# Fitting an antibody to a RidA family protein

How can a binder cover a surface where greasy and charged side chains lie side by side? Burying the first is favorable, but burying the second costs hydration unless a polar partner is supplied. Our target, a RidA family protein from Epibacterium ulvae, poses this problem across several strands and their adjoining loops.

Target: MKISRQQIVAYVSVRFSGGSSGEQTEAVLQIMKQALEGAGSSMEKVVKVTIYVTDAAHFGPVNEVYERYLSALYPVRSLIAVDAWPLPFDVEIDCIAEV

Starting antibody Fv: VH: DVQLQESGPSLVKPSQTLSLTCSVTGDSITRQLWSWIRKFPGNRLEYMGYVFSEGIAYYNPSLKSRISITRDTSKNQYYLDLNSVTTEDTATYYCANYDLDYWGQGTLVTVSA VL: DIVLTQSPATLSVTPGNSVSLSCRASQSVGFKLHWYQQKSHESPRLLIKYTSYRESGIPSRFRGRGRGTRFRLSINSVETEDFGMYFCQQSSGRHKTFGGGTKLEIK

The predicted pose of the binder on its target:
């Protein structure tokens, strides 16, 4: 997990290994929520989300979970499959939030 | 298709403020984060920062006391202001989106007495 | 700042031959490394995003690989339109940095 607090924005990057891609996404979003709150921000202050998956087959399960957390907040979103190398996770979510 | 076009003066005197405009067409600027990048003589690229809204911006630490990036949603434009310029600020300035997959054409700004 | 070091600075090649350009990061950027081409009097053009994904419209002779701190851009069977500058760029975090570039020129 990585947080950077320069100027008035927070940058948060979270990944989690274990379980299905949907379960990983649930864990990642819960960790992200806690990290934002710890930085003086919140899920409601997220302005951009980038979702990385290790296989495009994960888009569906990941998106189903993502929509439960963030769809009503309308952040700018990028959804990207990264398949060049084995990675220790199936899902990573990065966000930028207002502090 | 999103298109970006830089505009502003091509010559600025030392100690003045360099002010540039990026005009965005093909989408609302409220739907993205928007960047400024510059390329120095000798082909060195430097990321300058981005804006989403007032209060949501990032500036390169090497520039943070001199740089401001703002936007005007009614004109669908965003702006670069770089204060107290020197000849070392001579560069081609580009606007781009946050992910750097859409770039403007670039505008050369020369800082010279 | 994450420093990206590109080598070689200049690469001379006869069209039809293959080349490989190197980008090394001062600390890990994971997979968040991108490659741009810039020809004289043009803006940078994204070629490869996230290590290995070719942008739409980029010929298959361009291939990216790597991870962490070491990345390469390969151009198989260089064509005359491929000559120009190549830059790597990292997006690990909100501050982005570029490599110093490799000039690809005709031998």
């Amino acid at each position: 997990m990585k947080i950077s607090r320069q100027q008035i924005v927070a940058y948060v990057s979270v990944r989690f290994s274990g379980g299905s891609s949907g379960e990983q996404t649930e864990a990642v979003l819960q960790i992200m929520k806690q990290a934002l709150e710890g930085a003086g921000s919140s899920m409601e202050k997220v302005v951009k989300v980038t979702i990385y998956v290790t296989d495009a087959a994960h888009f569906g399960p990941v998106n189903e979970v993502y929509e439960r957390y963030l769809s009503a907040l309308y952040p700018v979103r990028s959804l990207i499959a990264v398949d060049a190398w084995p990675l220790p996770f199936d899902v990573e979510i990065d966000c930028i939030a207002e502090v | 298709d999103v298109q970006l076009q830089e505009s502003g003066p091509s010559l600025v005197k030392p100690s003045q403020t360099l002010s540039l405009t990026c005009s965005v067409t093909g989408d609302s600027i409220t739907r993205q984060l928007w960047s400024w990048i510059r390329k120095f003589p000798g082909n060195r690229l430097e990321y300058m920062g981005y804006v989403f809204s007032e209060g949501i911006a990032y500036y390169n630490p090497s520039l943070k006391s001199r740089i401001s990036i703002t936007r005007d949603t009614s004109k669908n434009q965003y702006y670069l202001d770089l204060n107290s310029v020197t000849t070392e600020d001579t560069a081609t300035y580009y606007c781009a989106n946050y992910d750097l997959d859409y770039w403007g054409q670039g505008t050369l700004v020369t800082v010279s007495a | 700042d994450i420093v990206l070091t590109q080598s070689p600075a200049t690469l001379s090649v006869t069209p039809g031959n293959s080349v490989s350009l190197s980008c090394r990061a001062s600390q890990s950027v994971g997979f968040k490394l991108h490659w741009y081409q810039q020809k004289s009097h043009e803006s940078p053009r994204l070629l490869i995003k996230y290590t290995s994904y070719r942008e739409s419209g980029i010929p298959s002779r361009f291939r990216g690989r790597g991870r962490g701190t070491r990345f390469r851009l390969s151009i198989n069977s260089v064509e005359t339109e491929d000559f120009g500058m190549y830059f790597c760029q990292q997006s690990s975090g909100r501050h982005k940095t570029f490599g110093g570039g490799t000039k690809l020129e005709i031998k």

Numbering is sequential along each chain. All structures and outcomes here are computed, by predicting the complex and assessing its interface, and none is measured.

At the outset, heavy D99 forms a salt bridge with target K48, and light K32 pairs with target E92 and D94. Each variant is built on, and compared with, the best design so far, called the reference.

## The CDR2 loops

The first variant combines heavy A57->L, heavy Y59->V and light S52->I. Heavy A57 grazes target Q7 and V9, heavy Y59 has no lasting contact, and light S52 brushes target D83 and A84. Together, the changes presumably make the binder far inferior to the reference. No reliable complex emerges, so contacts cannot tell us which change is responsible.

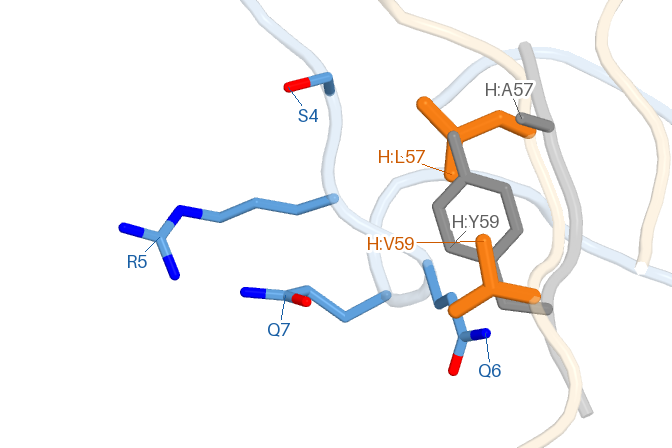
Heavy A57->L and Y59->V near target Q6 and Q7, with old side chains in gray, new ones in orange and target residues in blue. Dashes in these pictures mark polar contacts in a single prediction; the text follows the consensus of the predictions, so the two can differ.

Next is heavy I56->L, where isoleucine rests against target V47 and E98. Binding holds steady, per the model. Leucine keeps E98 and trades V47 for V9, apparently an even exchange of nonpolar contacts. The reference stays.

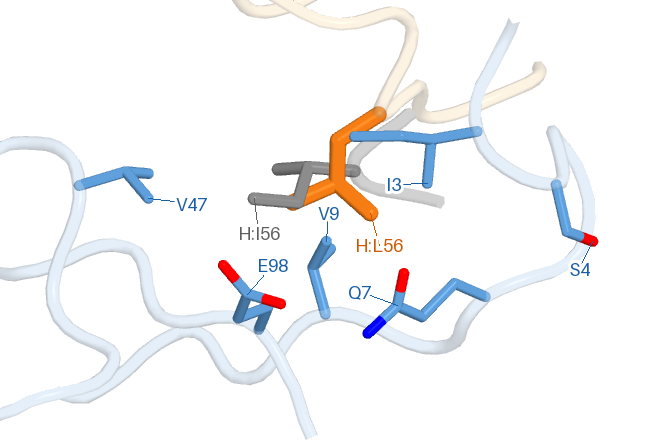
Heavy I56->L with target V9, V47 and E98.

## The strand face

Now take heavy I56->V, heavy Y98->E and light F31->I together. Heavy I56 touches target V47 and E98, heavy Y98 lies against K48 and I96, and light F31 contacts Y52, V82, L87 and E92. The combination is predicted to weaken affinity greatly, and no dependable pose is found. Removing two aromatic rings may strip away too much packing, though no change is isolated.

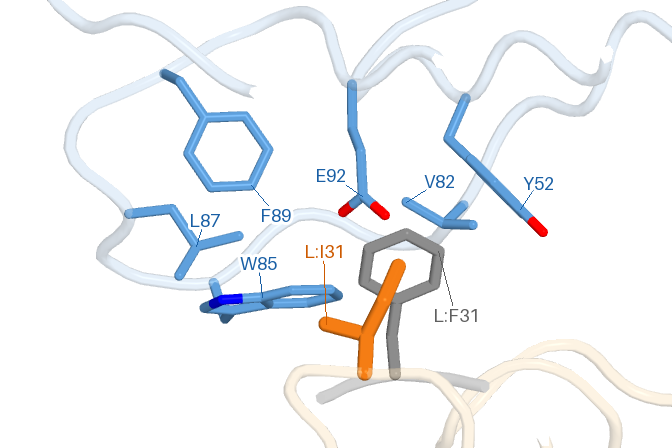
Light F31->I with target Y52, V82, L87 and E92.

Light F31->R alters only that ring beside target Y52, V82, L87 and E92. This variant is expected to bind much more weakly than the reference. The model cannot place it with confidence. Although arginine could in principle pair with E92, the mostly hydrophobic surroundings probably suit a charge poorly.

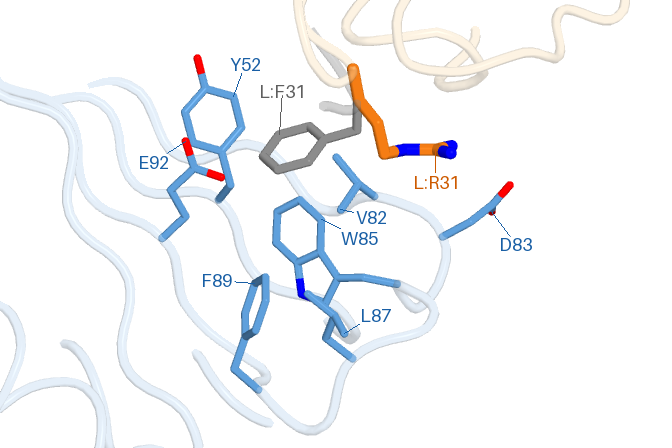
Light F31->R with target Y52, V82, L87 and E92.

Light Y50->R replaces a ring lying against target Y52 and I80. For binding, this presumably leaves the design far inferior to the reference. Again there is no trustworthy pose; a flexible, charged chain is likely a poor substitute for a flat face here. The starting design remains the reference.

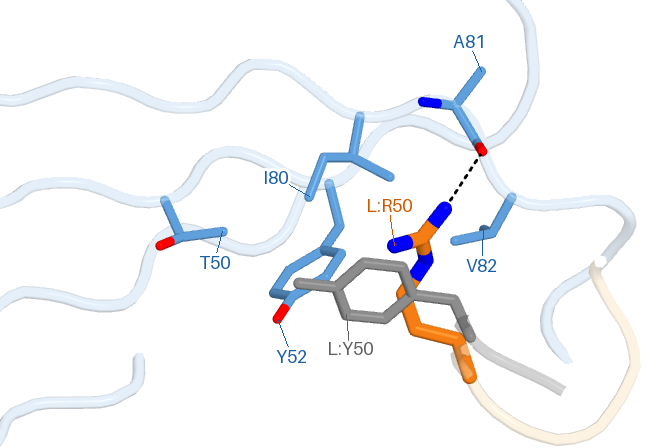
Light Y50->R with target Y52 and I80.

## The loop around target D83 and other contacts

Consider light Y53->N, where tyrosine only skims target A81 and D83. Binding rises, per the model. Asparagine hydrogen-bonds to the backbone of both residues, and light T51 now packs against target A84. The short amide seems to fit backbone groups that the bulky ring left unused. This variant becomes the reference.

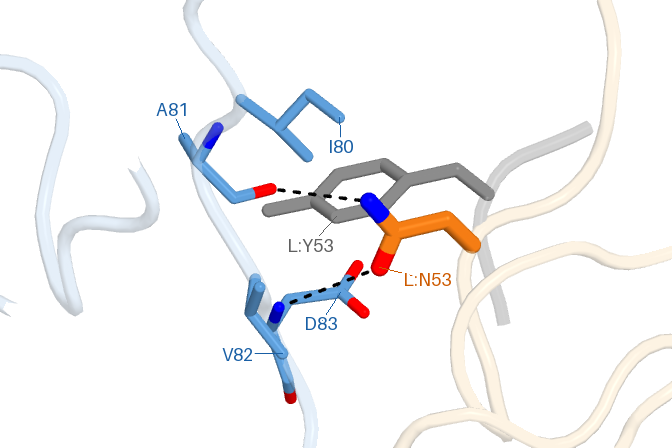
Light Y53->N with target A81 and D83.

Heavy I56->L returns on this background, where isoleucine still touches target V47 and E98. The change leaves predicted affinity as it is. Leucine again contacts V9 and E98, suggesting that either branching pattern fits, and it is not adopted.

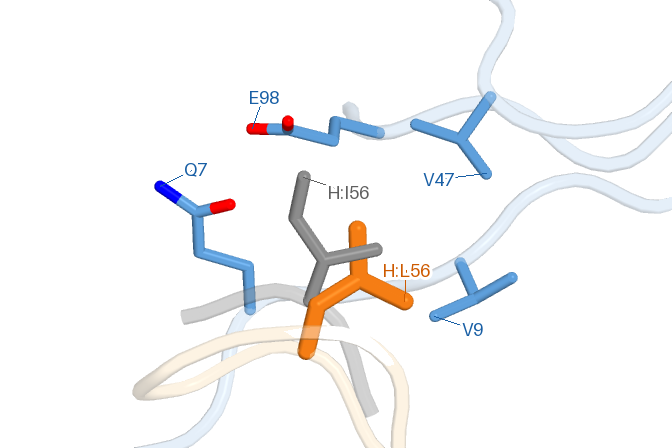
Heavy I56->L with target V9, V47 and E98.

Light S52->T alters a serine that now hydrogen-bonds to target D83 and the backbone of A84. This variant is modelled to bind about as strongly as the reference. Threonine keeps the backbone bond and packs on A84, perhaps offsetting the lost bond to D83. Serine stays.

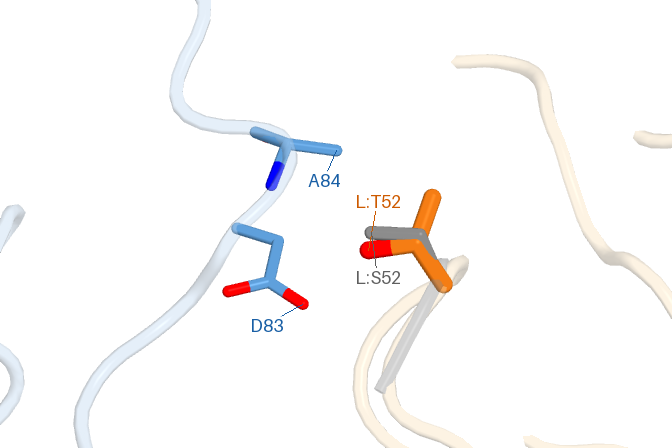
Light S52->T with target D83 and A84.

Light F31->K replaces a ring now touching target Y52, V82, L87, F89 and E92. The result is presumably a binder far inferior to the reference. No credible pose is obtained. As with arginine, a possible salt bridge seems unable to repay the lost hydrophobic packing.

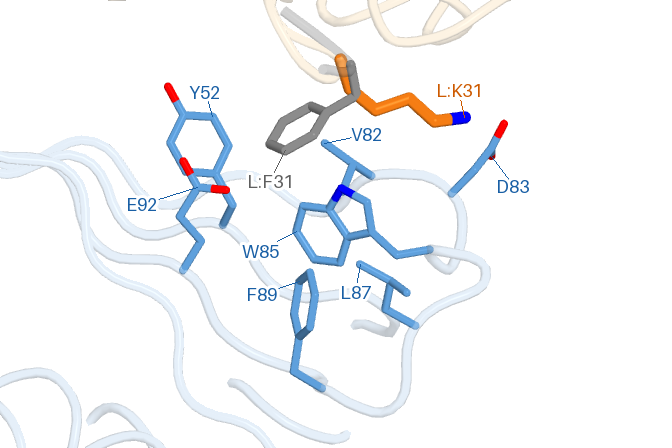
Light F31->K with target Y52, V82, L87, F89 and E92.

Light S52->R revisits the serine bonded to target D83 and A84. In the model, binding holds steady. Arginine lies against D83 without forming a salt bridge, and both hydrogen bonds vanish, so they probably contribute little. The reference is unchanged.

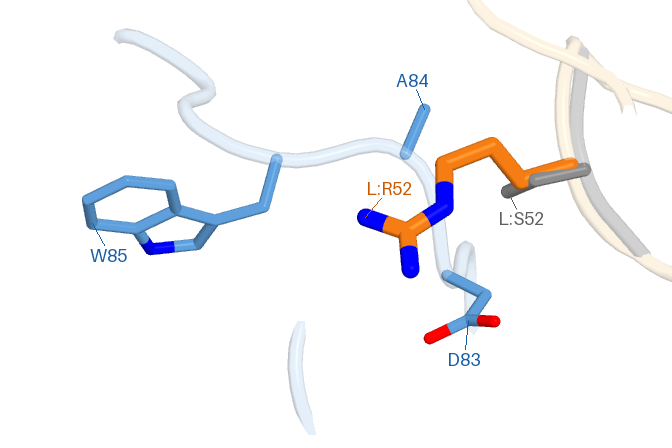
Light S52->R with target D83 and A84.

The next variant joins heavy I56->L, light Y50->I and light S52->K. The old residues contact, respectively, target V47 and E98, Y52 and I80, and D83 and A84. The set weakens predicted affinity and is dropped.

Heavy L56 touches target V9, V47 and E98, while light K52 rests on D83 and keeps the backbone bond to A84. Light I50 retains Y52 but exchanges I80 for V82 and W85. Nearby, light F31 shifts from V82 to W85, and light T51 loses A84. Since heavy I56->L alone is neutral and light position 52 accepts arginine, losing the tyrosine is the likeliest cause, though unproven.

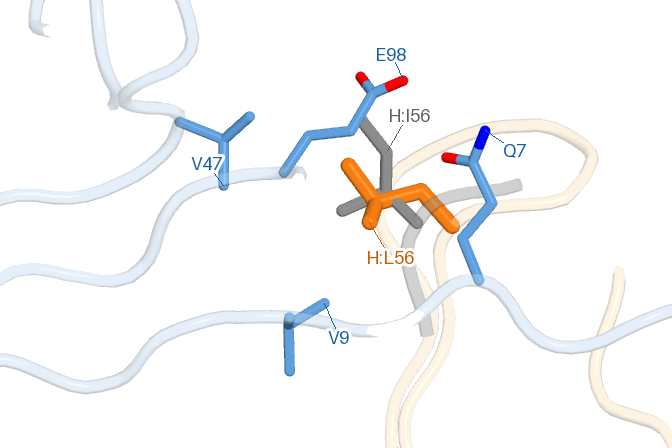
Heavy I56->L with target V9, V47 and E98.

## CDR-L3 and the rim of the site

Light R94->I changes an arginine that hydrogen-bonds to the backbone of target V9 and lies against Y11. This variant is predicted to bind more strongly than the reference. Isoleucine packs on both V9 and Y11, and covering them without a charge plausibly outweighs the lost bond.

Other contacts shift too: light F31 trades target L87 for W85, heavy I56 loses V47, and light S52 loses its bond to D83. This is the new reference.

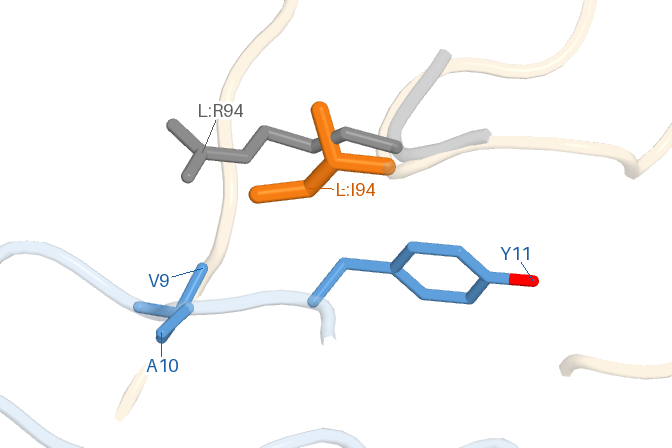
Light R94->I with target V9 and Y11.

Now combine heavy R31->L, heavy Y58->F and light S52->G. Heavy R31 grazes target V76, heavy Y58 packs against V9, and light S52 by now only brushes D83 and A84. The trio presumably makes the binder superior to the reference. Yet the new residues make only glancing contact, with V76, V9 and D83 respectively. The contacts do not explain the gain, and no single change can claim it. All three are carried forward.

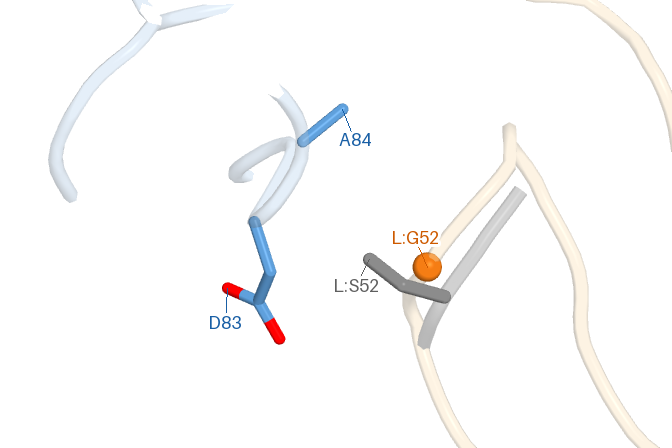
Light S52->G with target D83 and A84.

Heavy G55->E, heavy A57->P and light I94->R come next. Heavy G55 skims target Q6 and Q7, heavy A57 skims Q7 and V9, and light I94 covers V9 and Y11. Computed binding drops sharply.

Heavy E55 finds no stable partner, heavy P57 touches target Q6, and light R94 resumes its earlier contacts, while light Y50 loses V82. Undoing the isoleucine probably explains part of the drop. Replacing glycine and adding proline may also strain CDR-H2. The reference stands.

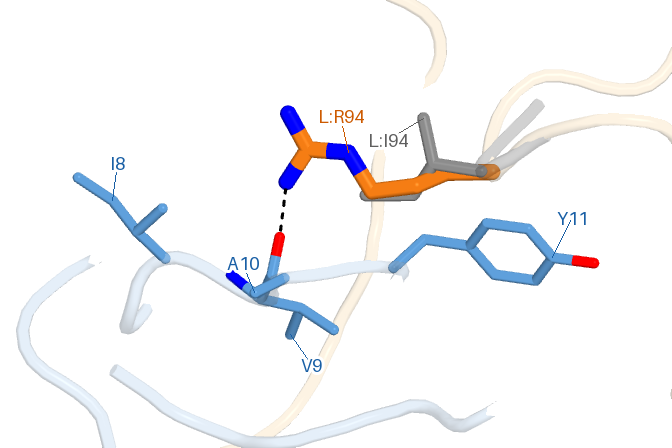
Light I94->R with target V9 and Y11.

Light S92->N alters a serine in faint contact with target Y11. Predicted affinity is left about as it is. Asparagine makes no persistent contact, so the position seems peripheral, and serine is kept.

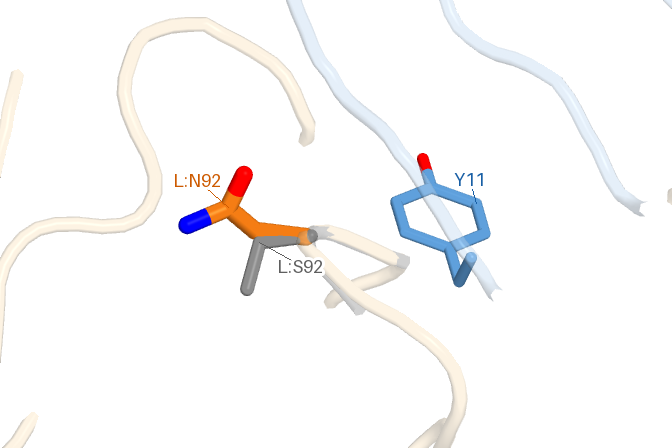
Light S92->N with target Y11.

## What this surface asks of a binder

The best design carries heavy R31->L and Y58->F with light S52->G, Y53->N and R94->I. It has a confidently modelled interface and is predicted to bind far better than the start.

Final design: VH: DVQLQESGPSLVKPSQTLSLTCSVTGDSITLQLWSWIRKFPGNRLEYMGYVFSEGIAFYNPSLKSRISITRDTSKNQYYLDLNSVTTEDTATYYCANYDLDYWGQGTLVTVSA VL: DIVLTQSPATLSVTPGNSVSLSCRASQSVGFKLHWYQQKSHESPRLLIKYTGNRESGIPSRFRGRGRGTRFRLSINSVETEDFGMYFCQQSSGIHKTFGGGTKLEIK

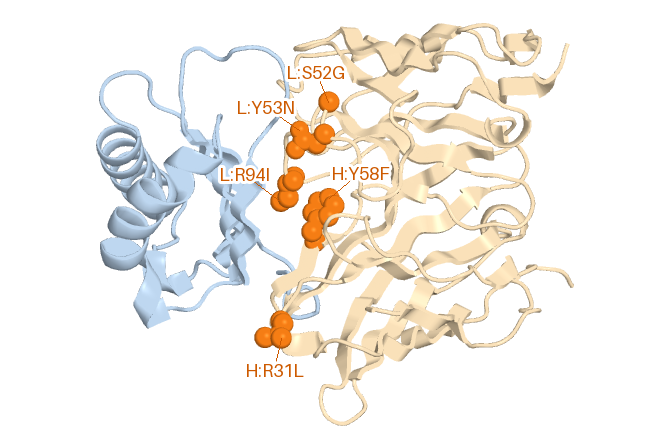
The final complex, with the target in pale blue, the binder in pale orange and side chains that differ from the start as orange spheres.

The predictions favor keeping the aromatic rings of light F31 and Y50 over the patch around target Y52, I80 and V82. They also favor a short amide at light 53 for the backbone of target A81 and D83, and a branched hydrophobe at light 94 against V9 and Y11.

Two charged anchors persist, though neither is varied: heavy D99 with target K48, and light K32 with E92 and D94. Heavy L33, Y50, F52 and Y98 supply packing across target V47, K48 and I96. There appears to be latitude at light 52 and 92, and between isoleucine and leucine at heavy 56.

Above all, the predictions argue against positive charges in place of the rings at light 31 and 50. On this surface, they favor a charge where it has an established partner, and nonpolar cover for the hydrophobic patches.